The binder covers a patch of the manganese transport regulator from Bacillaceae where two helices lie beside a loop and a short strand. Nonpolar side chains share this surface with charged and polar ones.

The target sequence is: MERGAYSVVSPSEERYLEEIYYQVLENGYARISHIAKSLNVGVPSASRMAGRLSSQGYLDYEPYGIINLTKKGFAIGRELERNHKVLENFFRLVKLEEALIQQEVKNIEHHISSEAVGKIKAYLEMHTKMKS

The starting design, an 89-residue minibinder, is: MSEEEIEKFLEKVEKKAEELMKKLEVSPEVSMIINIILKPFMNFIRLEAFKEAKGYLEKQKKKYPGNKKINEVIDLMLKELEEFLKENQ

Computed backbone of the complex, before any changes:
Amino acid sequence: MERGAYSVVSPSEERYLEEIYYQVLENGYARISHIAKSLNVGVPSASRMAGRLSSQGYLDYEPYGIINLTKKGFAIGRELERNHKVLENFFRLVKLEEALIQQEVKNIEHHISSEAVGKIKAYLEMHTKMKS
Amino acid sequence: MSEEEIEKFLEKVEKKAEELMKKLEVSPEVSMIINIILKPFMNFIRLEAFKEAKGYLEKQKKKYPGNKKINEVIDLMLKELEEFLKENQ
């Protein structure tokens, strides 16, 4: 089954890169143990995924479980963050209860194409301008 | 932006931060905290993630609201970054 025909990374890889990106924004780097805990997976599973992402050029996996993003990985993380915010704002526009928004965005964000998110963004911008 | 321009900027910031820490006579504990802050800042700059570098430093200031010496060094880093960006826009 082909998912995200226009995506260069899988939904599972996106989930990891997004979490790593947020930890890098907060701390300047990420730790594999913290990533595993945040994603509710075992450290061996997280380590295998980090190794795969490293071999693909998205991150540098250093001693003691330290993870740094490459320029390639950081760019993907930044795009994922932008898409997350677009989806949040879409749910806000349609008046989904604020307490539910994060979970609903997490449910779909790695299963929707960047093209589709771009269309939603354009709609948001048009709708905002028409209200003013 | 070239790697050379970025590394020259980082060397300047490191030198100015060290000079300010000496002038302020920071304790070993404060020096350790500043160095812990400095390394991720440098990594953001090498990634050319300038907005993220600024956001990171602003978050660090909020972590140490009562520590004038830490905040003065962070303010130096923010000032140097802003000047660097103006020169390269």
């Amino acid at each position: 089954m082909e998912r995200g025909a226009y995506s260069v990374v899988s939904p599972s890889e996106e989930r990891y890169l997004e979490e790593i990106y947020y930890q890098v924004l907060e701390n300047g780097y990420a730790r594999i143990s913290h990533i595993a805990k945040s994603l509710n997976v075992g450290v061996p599973s997280a380590s295998r995924m980090a190794g795969r992402l490293s071999s693909q050029g998205y991150l540098d996996y250093e001693p003691y479980g330290i993870i740094n993003l490459t320029k390639k990985g950081f760019a993907i993380g930044r795009e994922l963050e932008r898409n997350h915010k677009v989806l949040e704002n879409f749910f806000r526009l349609v008046k989904l209860e604020e307490a539910l928004i994060q979970q609903e965005v997490k449910n779909i964000e790695h299963h929707i194409s960047s093209e589709a998110v771009g269309k939603i963004k354009a709609y948001l911008e048009m709708h905002t301008k028409m209200k003013s | 932006m070239s790697e050379e321009e970025i590394e020259k900027f980082l060397e300047k910031v490191e030198k100015k931060a060290e000079e300010l820490m000496k002038k302020l006579e920071v304790s070993p504990e404060v020096s350790m905290i500043i160095n812990i802050i400095l390394k991720p800042f440098m990594n953001f700059i090498r990634l050319e993630a300038f907005k993220e570098a600024k956001g990171y430093l602003e978050k660090q200031k909020k972590k140490y609201p009562g520590n004038k010496k830490i905040n003065e060094v962070i303010d130096l880093m923010l000032k140097e970054l802003e000047e660097f960006l103006k020169e390269n826009q």

On the target, one helix supplies Y21, V24, L25, E26 and N27, followed by G28 and Y29 in a loop. Strand residues N68 and L69 lead through T70 to the helix carrying K71, F74 and R78. The binder faces them with its second and third helices and the loop between. All structures and binding effects here are computed, not measured in a laboratory.

## Round 1: Y56H

Suppose we introduce Y56H in the binder's third helix. Is binding predicted to drop? Yes, it is. Y56 only grazes target L25, E26, N27 and G28, yet with histidine the binder cannot be placed confidently. A smaller, more polar ring may suit this spot poorly. We keep the starting design.

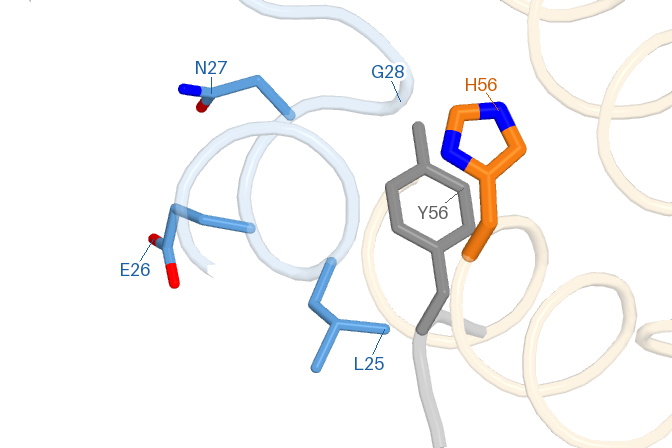
Y56H is shown beside target L25, E26, N27 and G28, with the old side chain gray, the new one orange and target residues blue. Dashes in these pictures mark polar contacts in a single prediction; only those that persist from model to model count as bonds in the text.

## Round 2: E52W

What about E52W, a good idea or a bad one? A bad one, as predicted binding falls. E52, in the third helix, rests against target L25 and F74 and forms a salt bridge with R78. Tryptophan yields no reliable pose, perhaps because it adds bulk and cannot pair with that positive charge. Glutamate stays.

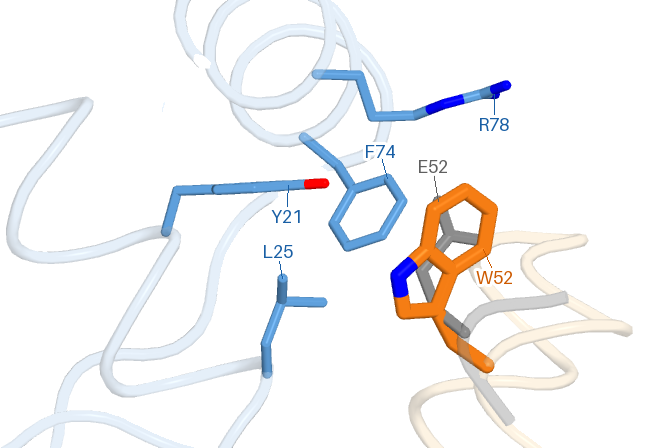
E52W is shown with target Y21, L25, F74 and R78.

## Round 3: F44L

What should we expect of F44L against the best design so far? Binding is likely impaired. From the second helix, F44 nestles against target V24, L25, G28 and F74. With leucine the binder's placement becomes uncertain, suggesting that a smaller nonpolar side chain cannot fill the ring's space. We keep F44.

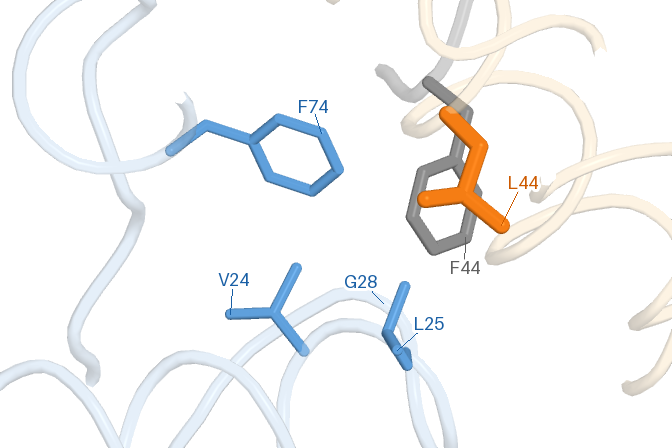
F44L appears among target V24, L25, G28 and F74.

## Round 4: R46K

Is R46K worth pursuing? Not for binding, which is predicted to stay about level. Arginine and lysine both merely brush target K71 from the second helix, so the swap preserves the charge and seems to disturb little. The change is not kept.

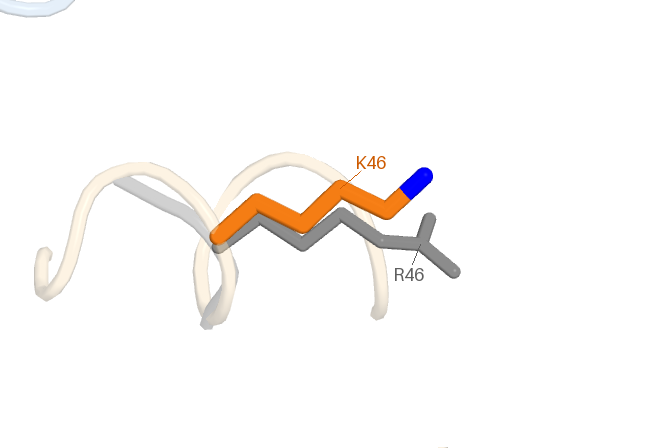
R46K is shown with no target residue near enough to draw.

## Round 5: L47V

Assume we make L47V at the end of the second helix. Does predicted binding drop? No, it holds about steady. Valine, like leucine, lies against target K71 and F74. Elsewhere, binder E52 gains packing and a hydrogen bond with target Y21, and binder Y56 settles on target G28, while binder F44 loses target L25. These shifts may offset one another. Leucine stays.

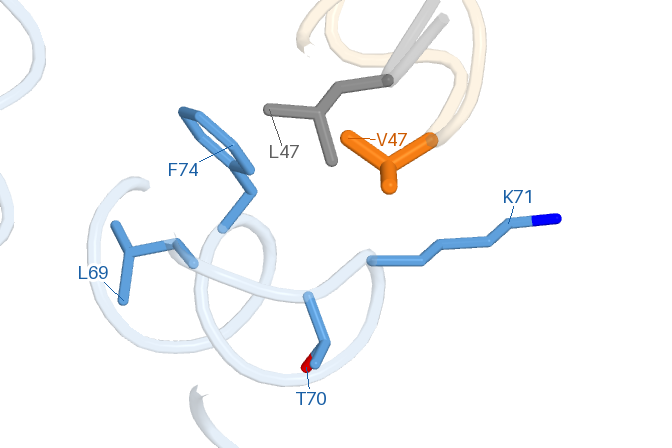
L47V is shown beside target L69, T70, K71 and F74.

## Round 6: Y56S

Now Y56S: good idea or bad? Bad, since modelled binding weakens. Tyrosine's light touch on target L25 through G28 gives way to a complex with no dependable arrangement. Together with histidine, serine suggests that smaller polar side chains serve poorly here. We set it aside.

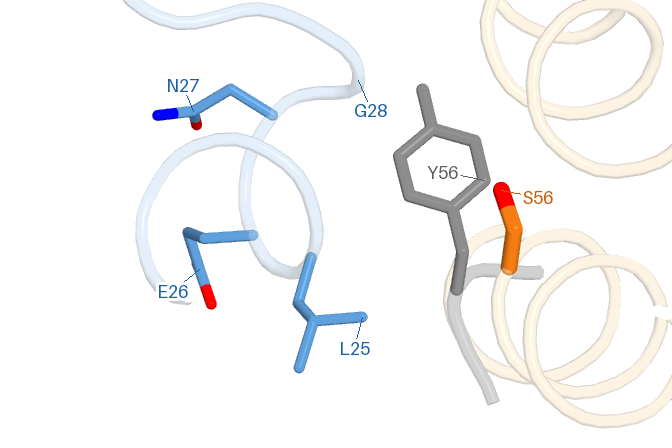
Y56S appears with target L25, E26, N27 and G28.

## Round 7: Y56F

How should Y56F compare with the best design so far? Binding is expected to improve. Where tyrosine only skimmed the surface, phenylalanine packs against target N27, although binder F44 loses its contact with target G28. Removing the hydroxyl may let the ring sit closer, and a preference for a large nonpolar ring also fits histidine and serine. We carry Y56F forward.

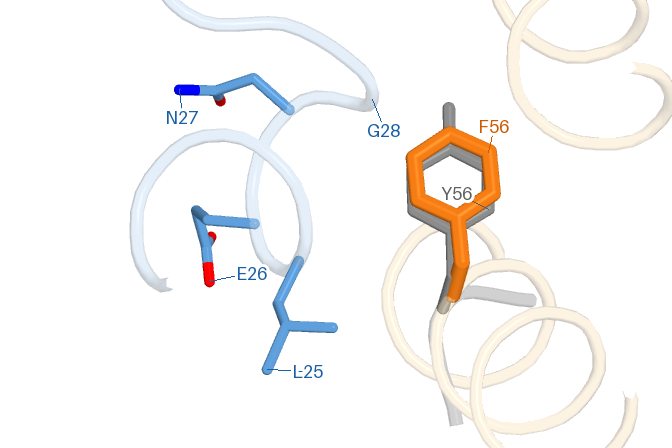
Y56F is shown against target L25, E26, N27 and G28.

## Round 8: E48W and E52Q

Is the variant with E48W and E52Q worth pursuing? No, it is predicted to bind far worse. Binder E48, in the loop, forms a salt bridge with target K71, as binder E52 does with target R78. Both negative charges go, and no trustworthy pose remains. Lost charge pairing is a plausible cause, but we cannot divide the blame between the changes. Neither is kept.

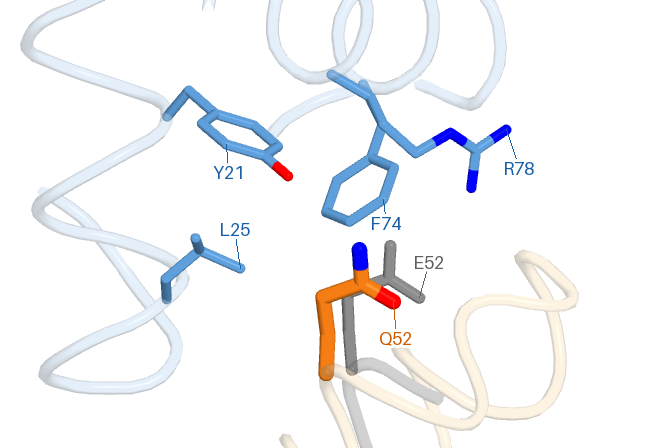
E52Q is shown with target Y21, L25, F74 and R78.

## Round 9: E52F

Suppose we introduce E52F. Is binding predicted to drop? Yes, sharply. Phenylalanine could in principle replace glutamate's packing on target L25 and F74, but not its bridge to R78, and the binder finds no convincing placement. As with tryptophan, a ring seems a poor substitute for the acid. E52 remains.

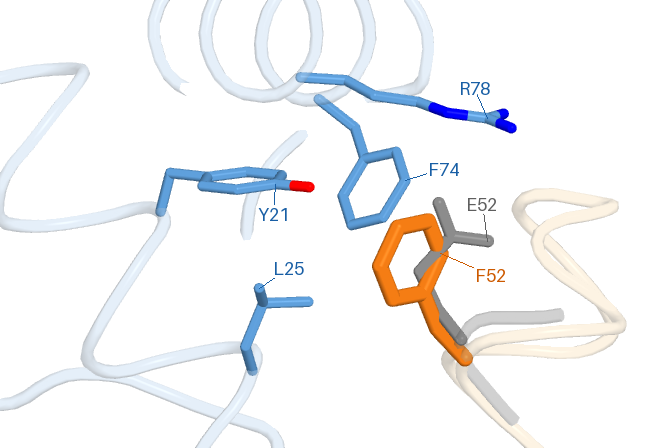
E52F appears beside target Y21, L25, F74 and R78.

## Round 10: E52D

And E52D, good or bad for binding? Bad, with lower predicted affinity. Aspartate still touches target L25 and F74 and still bridges to R78, while binder F44 regains target G28. The contacts do not explain the loss, though the shorter side chain may make them with poorer geometry. We keep glutamate.

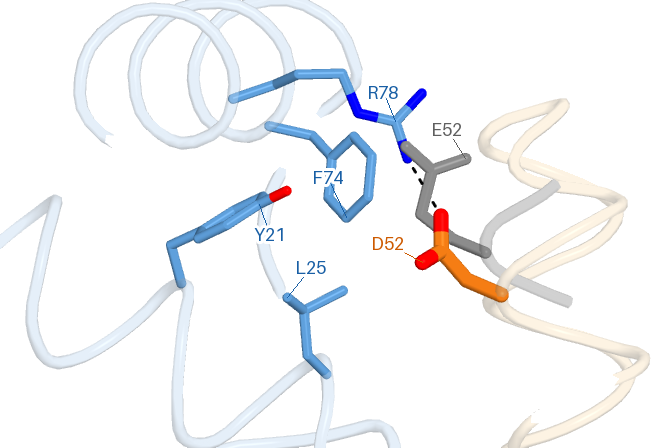
E52D is shown near target Y21, L25, F74 and R78.

## Round 11: F44D

What outcome do we expect from F44D? Binding is likely to be far weaker than in the best design so far. The ring lies against target V24, L25 and F74, whereas aspartate leaves the pose unresolved. Burying a charge there is probably costly, on top of the lost bulk that leucine already pointed to. F44 stays.

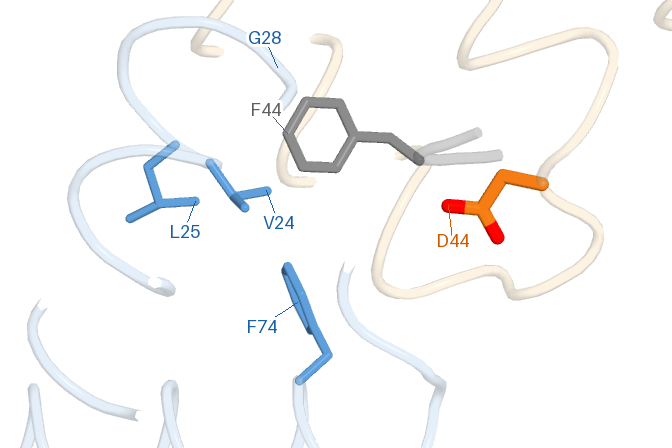
The F44D variant is laid onto the earlier design's pose, with target V24, L25, G28 and F74.

## Round 12: A49R

Is A49R worth taking further? No, its computed binding is worse. A49 sits in the binder's loop, tucked against target F74. With arginine the binder cannot be positioned reliably, possibly because a long, charged side chain fits badly beside that ring. Alanine is retained.

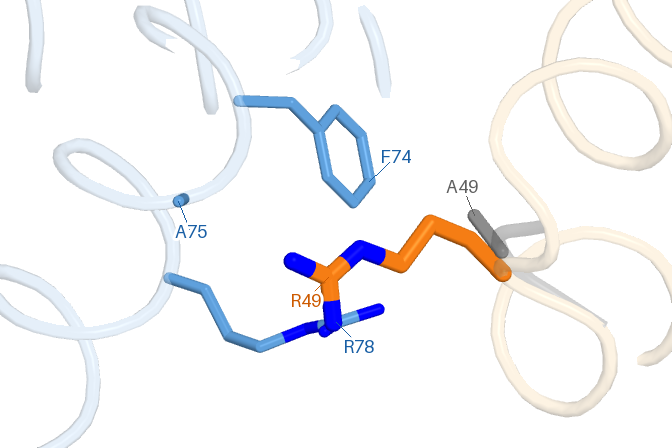
The A49R variant is laid onto the earlier design's pose, beside target F74, A75 and R78.

## Round 13: P40N and A49Y

Assume P40N and A49Y arrive together. Does predicted binding fall? Yes, and the pose shifts. In the second helix, P40 touched target G28. Asparagine instead packs against target V24 and F74 and hydrogen bonds to N68 and the G28 backbone. Binder position 49 trades target F74 for R78.

Binder K39 gains a salt bridge with target D60, and binder N43 and R46 meet target F74 and K71, respectively. However, binder F44 loses target V24, and binder L47 and E48 both lose target K71. The new contacts apparently fail to repay the old, though neither change can be singled out. Both are dropped.

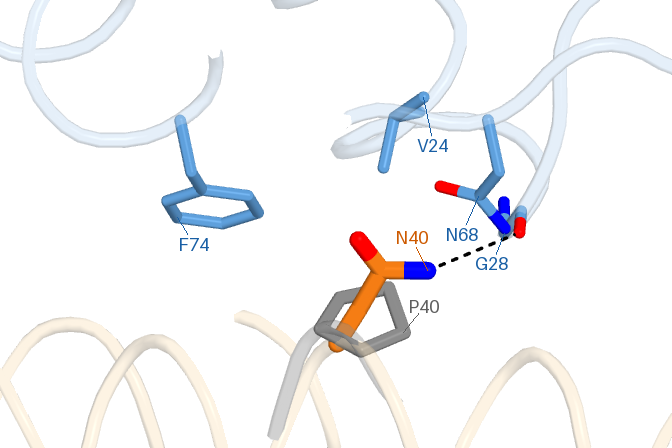
P40N is shown with the old binder laid onto the new pose, near target V24, G28, N68 and F74.

## Round 14: L47F

How about L47F, good idea or bad? Good, as predicted affinity rises. Phenylalanine meets target T70, K71 and F74, just as leucine does in the best design so far, but its broad ring may cover them more fully. Binder F56 and K59 gain packing on target G28 and E26, respectively, while binder E48 loses its bridge to target K71. L47F joins Y56F.

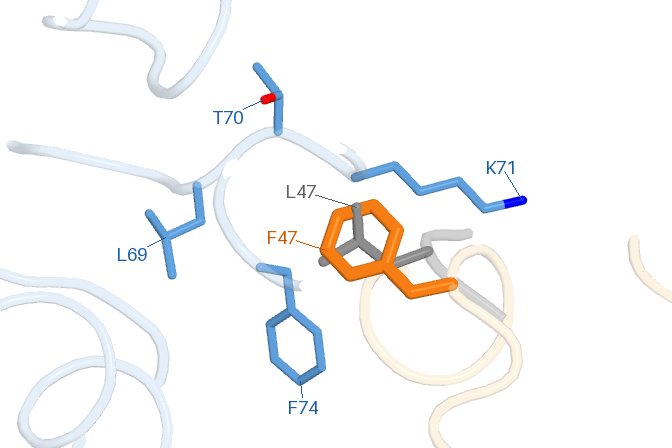
L47F appears with target L69, T70, K71 and F74.

## Round 15: I36T and P40G

What do we expect of I36T with P40G, both in the second helix? Binding is likely much improved over the best design so far. I36 had no lasting contact, but threonine rests on target Y29. Glycine only grazes target G28, where proline packed, and binder F56 gains target E26. Removing the rigid proline may let the helix settle so that T36 reaches the target's loop, but neither change is tested alone. We carry both forward.

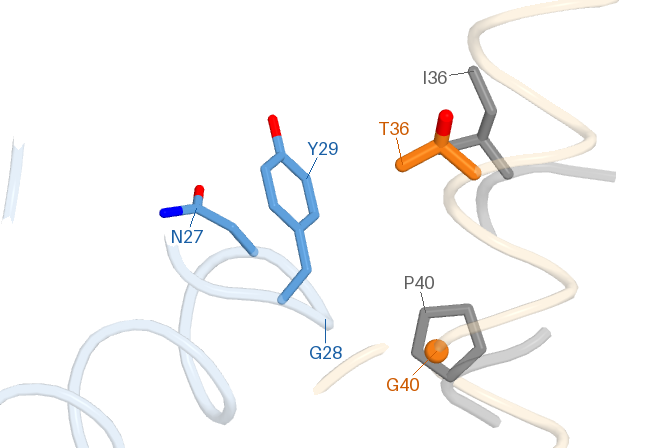
P40G and I36T are shown beside target N27, G28 and Y29.

## Round 16: N43G and F47I

Is N43G with F47I worth pursuing? No, it is modelled to bind worse. In the second helix, glycine gives up N43's faint touch on target N68, and isoleucine keeps target K71 and F74 but loses T70. Binder T36 also leaves target Y29, although binder F44 regains target G28 and binder E48 again bridges to target K71. A more flexible helix, the missing ring or both could be responsible. Neither change is kept.

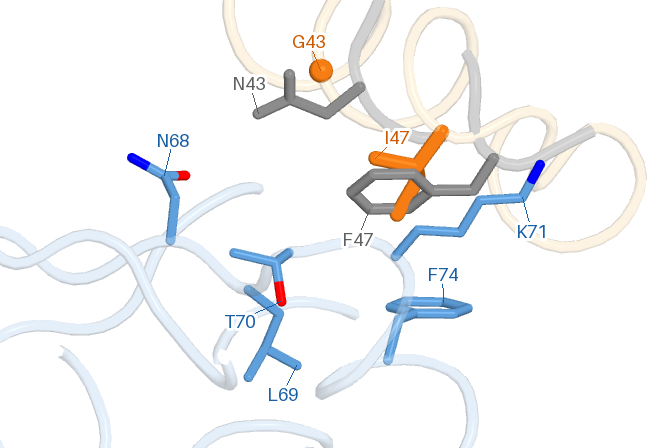
F47I and N43G appear with target N68, L69, T70, K71 and F74.

## What does this target want?

The best design overall comes from round 15. It carries I36T, P40G, L47F and Y56F, has a confidently modelled interface, and is predicted to bind far better than the start.

Its sequence is: MSEEEIEKFLEKVEKKAEELMKKLEVSPEVSMIINTILKGFMNFIRFEAFKEAKGFLEKQKKKYPGNKKINEVIDLMLKELEEFLKENQ

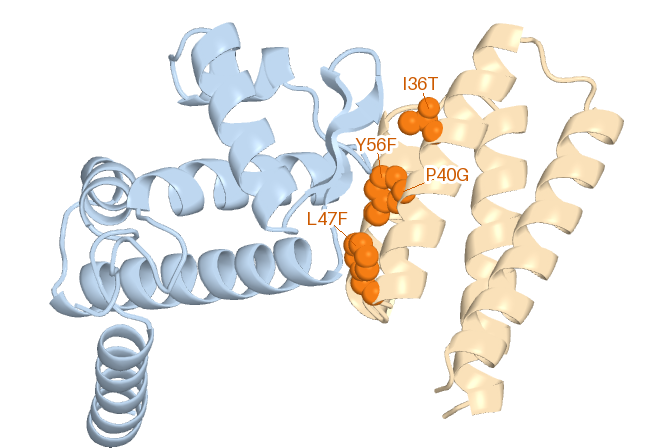
The whole final complex shows the target in pale blue and the binder in pale orange, with side chains that differ from the start as orange spheres.

The predictions favor phenylalanine at three binder positions: F44 against target V24, L25 and F74, F47 against target T70, K71 and F74, and F56 along target E26, N27 and G28. Beside these rings, they favor a small alanine at 49 and glutamate at 52, whose charge and length both appear to suit target R78. T36 and G40 are favored as a pair, with the threonine on target Y29.

Polar contacts complete the modelled interface, though none of these is tested directly: binder K59 bridges to target E26, binder Q60 hydrogen bonds to that residue's backbone, and binder K63 hydrogen bonds to target N27. The bridge from binder E48 appears dispensable.

The predictions argue against smaller or charged side chains at binder position 44, smaller polar ones at 56, arginine at 49, and rings or a shorter acid at 52. They also advise caution with changes that gain new contacts by shifting the binder away from its established ones.